Target, an AraC family transcriptional regulator from Eubacteriales (possibly a single domain): MQKGACSNMDETFMKARAYLAQNYSDPELSLTDLCHYLGFSCSYFSTLFKQKTGLNYSHYITSLRLEQAARLLTDTDDTALSIGYQVGYSAPNYFSRAFKKFYGISPSRYREQNRVPTV

Starting design, a 68-residue minibinder: SSFLRSIYRTFRREARRRPRSRRADILSDAVVEGAFEQGVQDSRLLNRLIERANRDPEGFVRLLARAA

A model of the two together, with the target as the first chain:
Amino acid sequence: MQKGACSNMDETFMKARAYLAQNYSDPELSLTDLCHYLGFSCSYFSTLFKQKTGLNYSHYITSLRLEQAARLLTDTDDTALSIGYQVGYSAPNYFSRAFKKFYGISPSRYREQNRVPTV
Amino acid sequence: SSFLRSIYRTFRREARRRPRSRRADILSDAVVEGAFEQGVQDSRLLNRLIERANRDPEGFVRLLARAA
């Protein structure tokens, strides 16, 4: 059955984004998991994912995790170590390196630069 | 060791520059920076040091100071 391609594909990517937003904190989350959830082969879906989002899966999930880490650094008093685990990194040194690559500064310096001091 | 001395040097410099940052966070940054400078790639060691810095930052500073 042919469906309205734009409408159905938009709904599919809404489901994809929701699934990733709910599961990014699992360090084992994979494109295969996403494809299984959606009912697609990975070869087919990986191409569509890049076309639709502008990023391959790896870059998309990295951006999602590190953007959430930045929000947690601003919004909470959690340590950078805890935040790395919360956003899906399996080792604190990998989180620290990835964060610095993405933002240009360490997590703790990001917090210092972007946090309003409490009285 | 040169690795621990590098961590301690970075910590002393950054603690002076960043008075509002937590000691544990400055120590964690110093471990990562020292590892890059000294070519240390042992992830289990780095994770243990970062965890120790968060668990007992004052004790870790004393350990670094003895090694310096």

The site on the target is mostly helical. It includes a nonpolar patch around A80, L81 and P92, polar groups such as T79, N93, S106 and S108, and the charges of D77, R109, R111 and E112. Every residue named here with a number above 68 is the target's, and the rest are the binder's.

All structures and binding effects described here are predicted by computation, and none was measured in a laboratory. Each step makes swaps in the parent, the best design so far, and they carry forward only if the variant scores above it.

## Step 1

Q: What does R18→Y + S43→Q, in a binder loop and helix 3, do to the starting design?

A: The variant scores far above it and becomes the parent. Y18 gives up arginine's salt bridge to the target's E112 and hydrogen bond to S108, but still hydrogen-bonds to E112 and no longer puts a positive charge beside R109. S43 hardly reached the target, whereas the longer Q43 hydrogen-bonds to N93 and rests against Y94. Either swap could account for the gain.

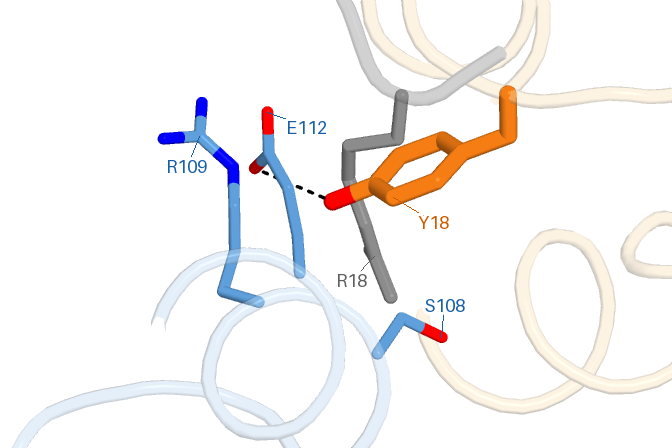
R18→Y near S108, R109 and E112, with the old side chain in gray, the new one in orange and target residues in blue. Throughout, dashed lines are the polar contacts of just the one model drawn; the text goes by what most predictions agree on, which may be fewer bonds.

## Step 2

Q: How does D29→Y + I50→M + E51→F, across helices 2 and 3, fare?

A: It scores far below the parent, and the binder can no longer be placed reliably. D29 had hydrogen-bonded to the target's S106 and S108, I50 lay against P92 and N93, and E51 made little contact. A bulky ring may not fit between the serines, though any of the three swaps could be responsible.

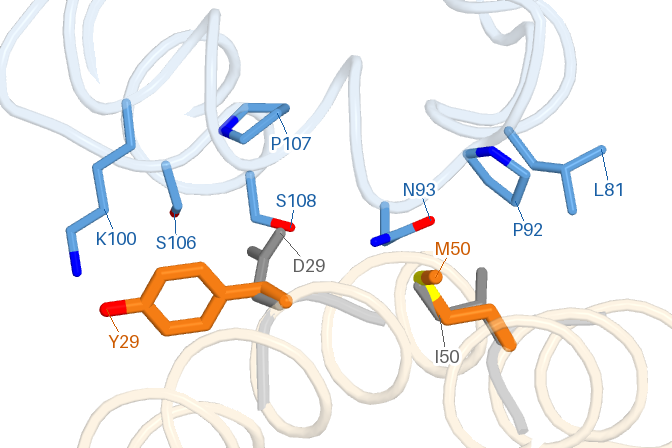
D29→Y and I50→M with the target's P92, N93, S106 and S108.

## Step 3

Q: What follows from R17→K + R22→M + D25→N, in the loop and helix 2?

A: The result falls far below the parent, with an uncertain binding position. K17 keeps its charge, but the other swaps remove the charges behind two salt bridges, R22 to the target's D77 and D25 to R111. Losing both is a plausible cause.

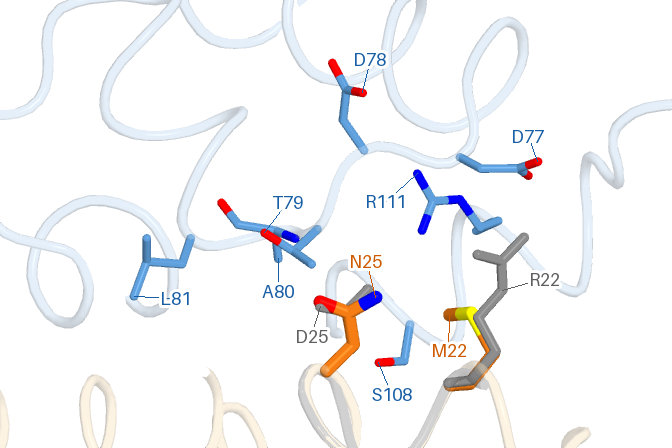
D25→N and R22→M with the target's D77, A80 and R111.

## Step 4

Q: Where does V32→Q + L46→S, in helices 2 and 3, land?

A: It scores far below the parent and yields no dependable complex. L46 had leaned on the target's N93, while V32 only grazed S96 and R97. Both swaps turn nonpolar side chains polar, which might disturb the interface or the binder's own fold.

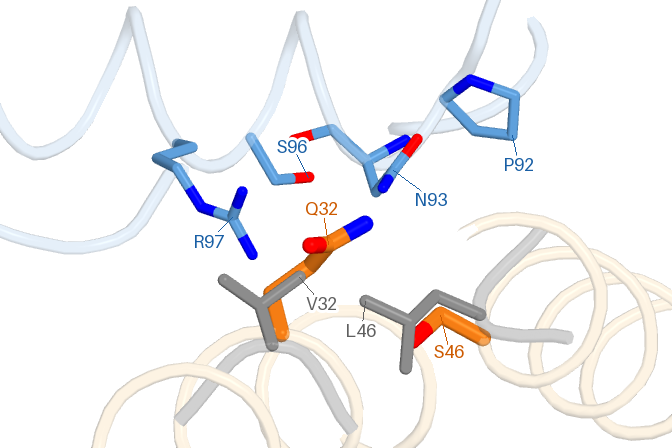
V32→Q and L46→S with the target's P92, N93, S96 and R97.

## Step 5

Q: What is the effect of N54→D alone, in helix 3?

A: This variant scores far below the parent, and its placement is unclear. N54 had rested against the target's L81. Aspartate is nearly the same shape, so the new charge beside a leucine may be costly in this parent, although one contact hardly explains so large a drop.

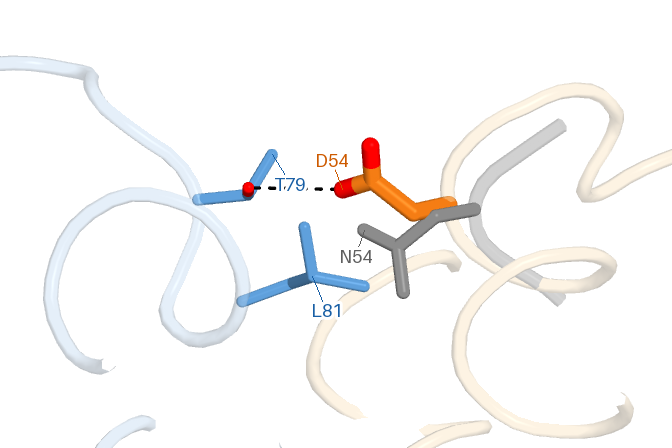
N54→D beside the target's T79 and L81.

## Step 6

Q: How does the loop respond to R17→G?

A: The design scores far below the parent, with no trustworthy binding mode. R17's only link to the target was an apparently unfavorable closeness to R109, another positive residue. The contacts do not explain why removing it hurts.

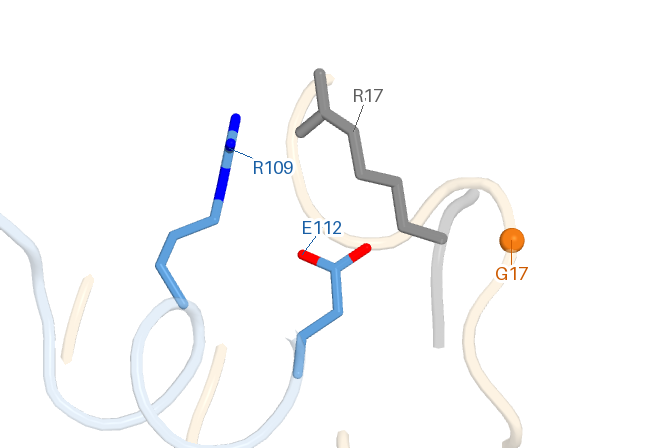
R17→G near the target's R109 and E112.

## Step 7

Q: And what about R17→Q at the same position?

A: Far below the parent is where this one scores too, again without a settled position on the target. Glutamine keeps a long polar side chain, so glycine's flexibility cannot explain both results. R17 may help this parent in a way its target contacts do not show.

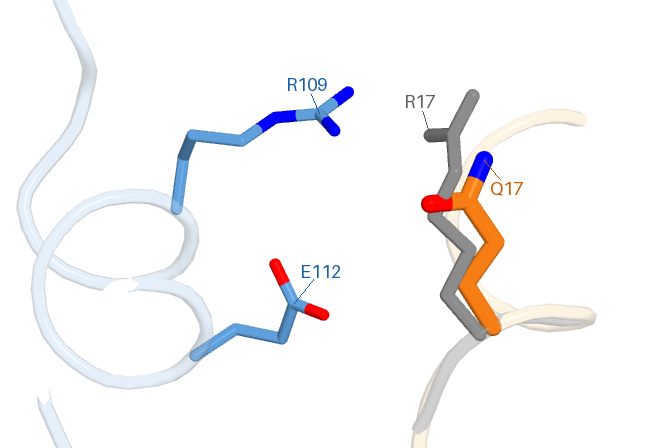
R17→Q near the target's R109 and E112.

## Step 8

Q: What does S28→Y, in helix 2, do?

A: It scores above the parent and is carried forward. S28 had no lasting contact with the target. Y28 fits against A80, L81, P92 and S96 and hydrogen-bonds to the P92 backbone. Tyrosine seems well suited here, with a ring to cover nonpolar surface and a hydroxyl to meet the main chain. The binder's V32 also gains contact with S96, and N54 a hydrogen bond to T79.

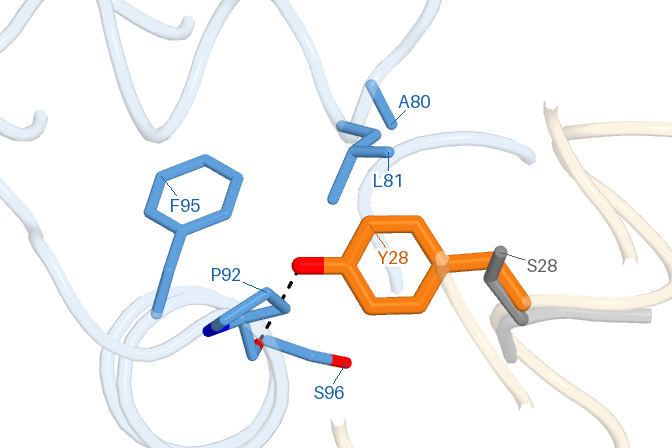
S28→Y among the target's A80, L81, P92 and S96.

## Step 9

Q: How does N47→A + N54→H, both in helix 3, compare with the parent?

A: It scores below. A47 still touches the target's P92 but cannot make asparagine's hydrogen bond to the N93 backbone. H54 stays against T79 and L81 yet loses the hydrogen bond to T79. Surface contact alone seems not to replace these bonds, though their separate worth is unknown.

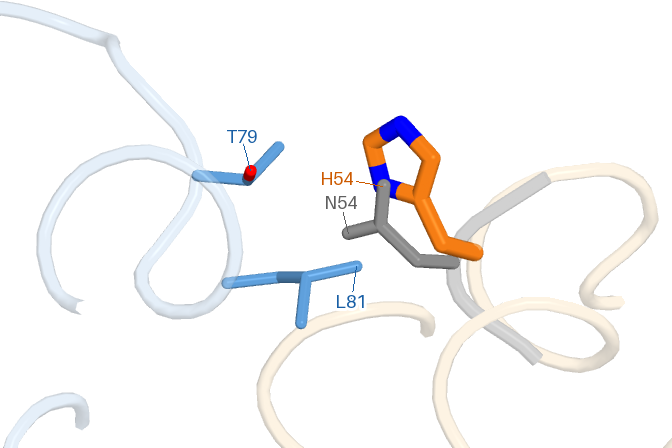
N54→H beside the target's T79 and L81.

## Step 10

Q: What happens with R22→W, in helix 2?

A: The variant scores below the parent. R22 formed a salt bridge with the target's D77 despite sitting near the positive R111 and R115. W22 avoids that repulsion and lies against R111 and E112, but loses the bridge, which appears to be worth more.

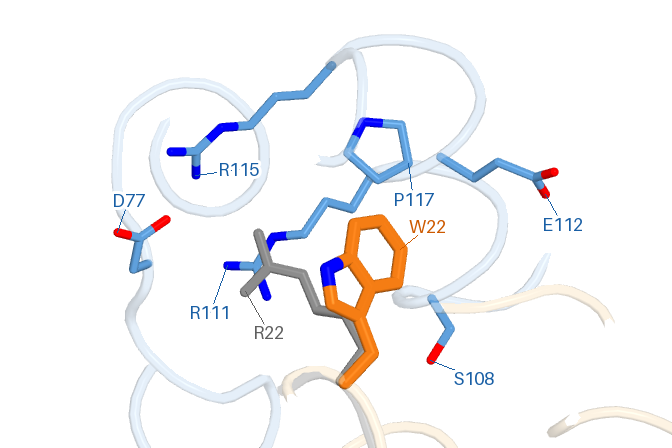
R22→W among the target's D77, R111, E112 and R115.

## Step 11

Q: What comes of E33→Y + N47→F, in helices 2 and 3?

A: The pair scores far below the parent and leaves the binding position in doubt. E33 only brushed the target's K100, whereas N47 touched P92 and hydrogen-bonded to the N93 backbone. Phenylalanine cannot make that side-chain bond and may crowd the spot, but E33→Y could also contribute.

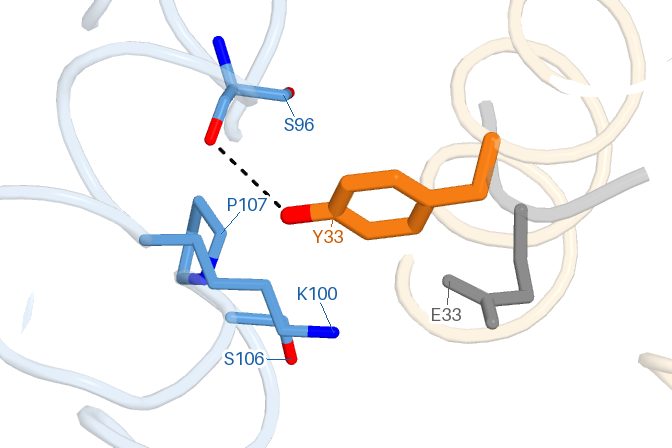
E33→Y near the target's S96, K100 and S106.

## Step 12

Q: How does D25→M, in helix 2, turn out?

A: It scores far below the parent, and no reliable arrangement emerges. D25 both hydrogen-bonded to the backbone of the target's A80 and formed a salt bridge with R111. Methionine offers neither interaction, so this lone swap suggests that the short acidic side chain is an anchor.

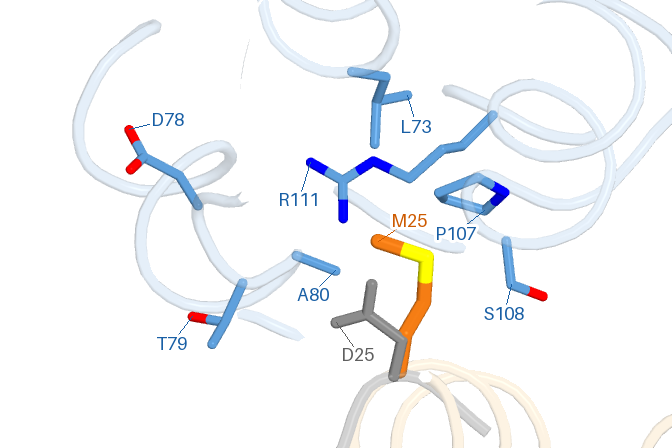
D25→M among the target's T79, A80, S108 and R111.

## Step 13

Q: Where does R17→E + D29→S, in the loop and helix 2, leave the design?

A: It scores below the parent. In this parent R17 sits near the target's R109 and also forms a salt bridge with E112, while E17 finds no stable partner. S29 keeps aspartate's hydrogen bond to S108 but drops the one to S106. Either loss could matter.

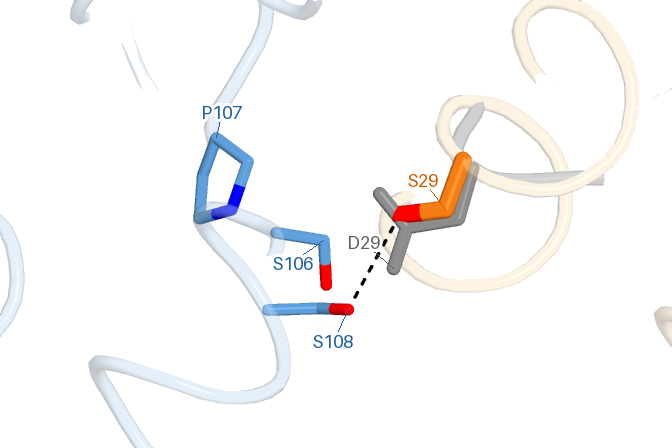
D29→S beside the target's S106, P107 and S108.

## Step 14

Q: What is the outcome of Y18→R + N54→E, in the loop and helix 3?

A: The variant scores below the parent. R18 regains its salt bridge to the target's E112 and hydrogen bonding to S108, but sits near R109, to which Y18 had hydrogen-bonded. E54 keeps asparagine's contacts with T79 and L81. The cost may lie elsewhere, since the binder's R22 loses its bridge to D77 and D25 its bond to the A80 backbone.

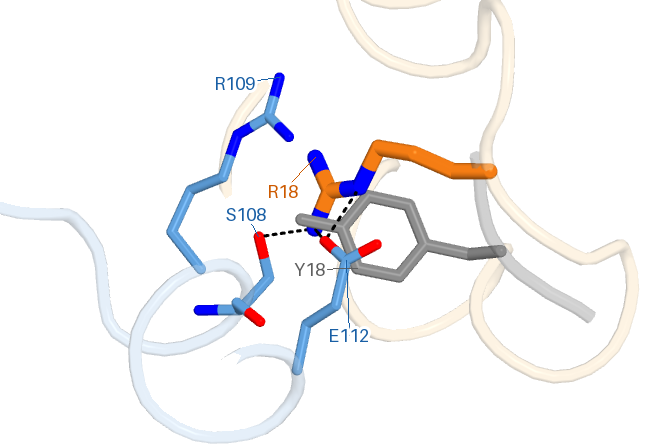
Y18→R near the target's S108, R109 and E112.

## Step 15

Q: How does D29→T + V32→S + N47→H, across helices 2 and 3, perform?

A: It scores far below the parent, and where it would bind is unresolved. Three contact points change together: D29's bonds to the target's S106 and S108, V32's contact with S96, and N47's bond to the N93 backbone. No single swap can be blamed.

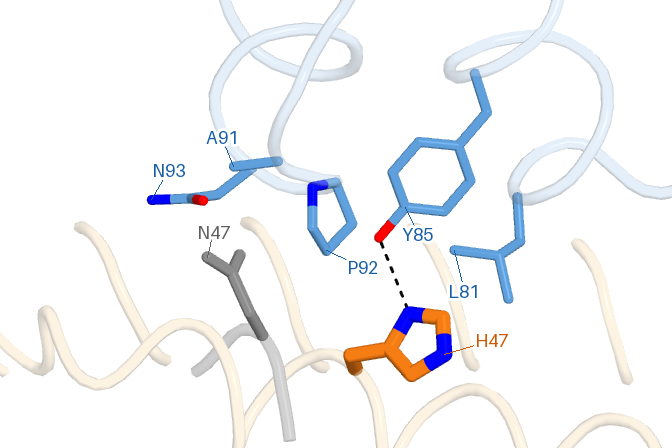
N47→H near the target's A91, P92 and N93.

## Step 16

Q: What does Y28→V, in helix 2, do?

A: The swap scores far below the parent. V28 only skims the target's S96, giving up tyrosine's contacts with A80, L81 and P92 and its backbone hydrogen bond. The binder's E51 and N54 also lose their bonds to Y85 and T79. Being nonpolar is apparently not enough here without tyrosine's reach.

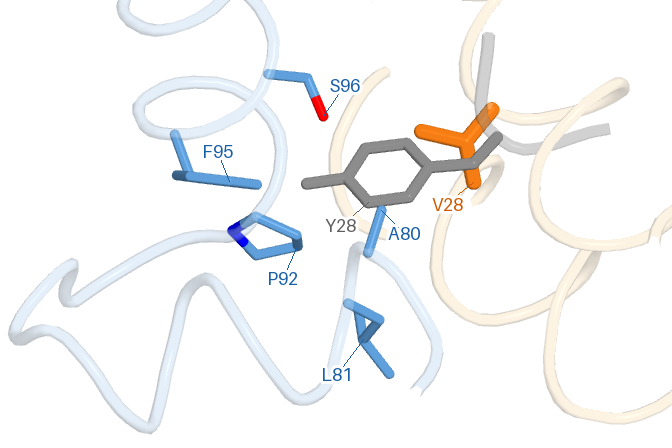
Y28→V among the target's A80, L81, P92 and S96.

## Step 17

Q: What results from R22→K + D29→L, both in helix 2?

A: This design scores far below the parent and cannot be positioned with any certainty. K22 keeps the charge that paired with the target's D77, though in a different shape. L29 has no polar group for S106 or S108, making it the likelier cause, but neither swap is isolated.

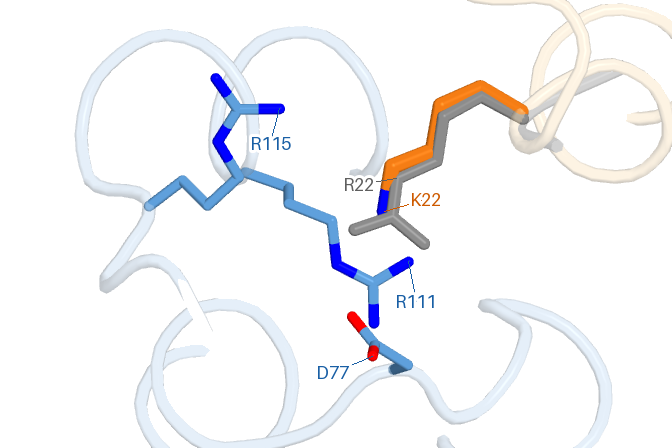
R22→K near the target's D77, R111 and R115.

## Step 18

Q: How does Y18→R + F36→E + N54→D, in the loop and helices 2 and 3, fare?

A: It scores above the parent, and all three swaps are kept. R18 trades tyrosine's hydrogen bonds for a salt bridge to the target's E112 and a hydrogen bond to S108. F36 had lain against R97, which E36 scarcely reaches. D54 keeps the bond to T79 and the contact with L81.

The credit cannot be divided. Y18→R also appeared in a lower-scoring pair, and N54→D did badly alone, before Y28 and the T79 bond were present. Their effects probably depend on the surrounding sequence.

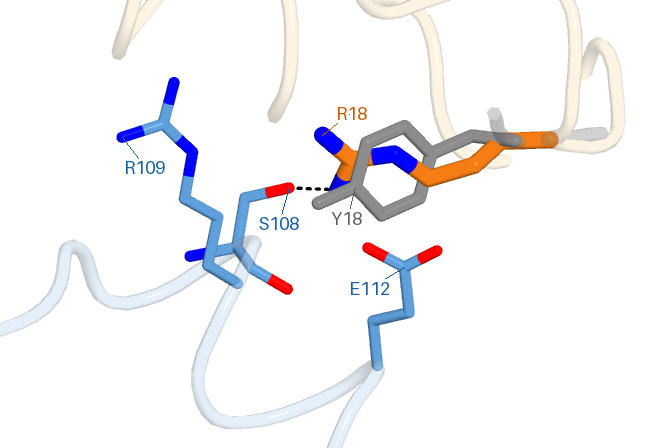
Y18→R beside the target's S108, R109 and E112.

## The resulting design

The best design overall scores far above the start, and its interface is predicted with confidence. It differs by S28→Y + F36→E + S43→Q + N54→D, with arginine restored at position 18.

Final sequence: SSFLRSIYRTFRREARRRPRSRRADILYDAVVEGAEEQGVQDQRLLNRLIERADRDPEGFVRLLARAA

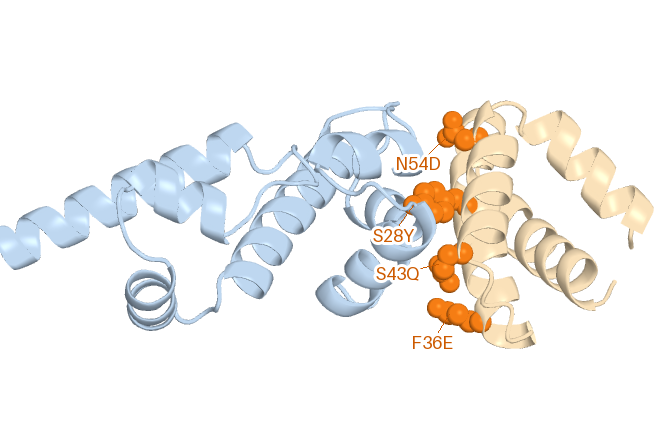
The whole final complex, with the target in pale blue, the binder in pale orange and the side chains that differ from the start as orange spheres.

## What this target wants

The predictions most clearly favor three residues in the binder's helix 2. Tyrosine at 28 covers the target's A80, L81 and P92, aspartate at 25 joins R111 and the A80 backbone, and arginine at 22 pairs with D77. Combined swaps also suggest keeping aspartate at 29 for the S106 and S108 region.

In helix 3, the favored arrangement has hydrogen-bonding side chains around nonpolar ones. Q43 and N47 bond to the target's N93, E51 to Y85, and a short N or D at 54 to T79, while L46 and I50 cover the P92 and N93 surface. In the loop, both arginine and tyrosine at 18 can engage E112.

The predictions argue against shrinking Y28, putting nonpolar side chains in place of the charged and hydrogen-bonding residues at 22, 25, 29 and 47, or making V32 and L46 polar together. They also favor keeping R17, since every variant without it scores lower despite its few target contacts.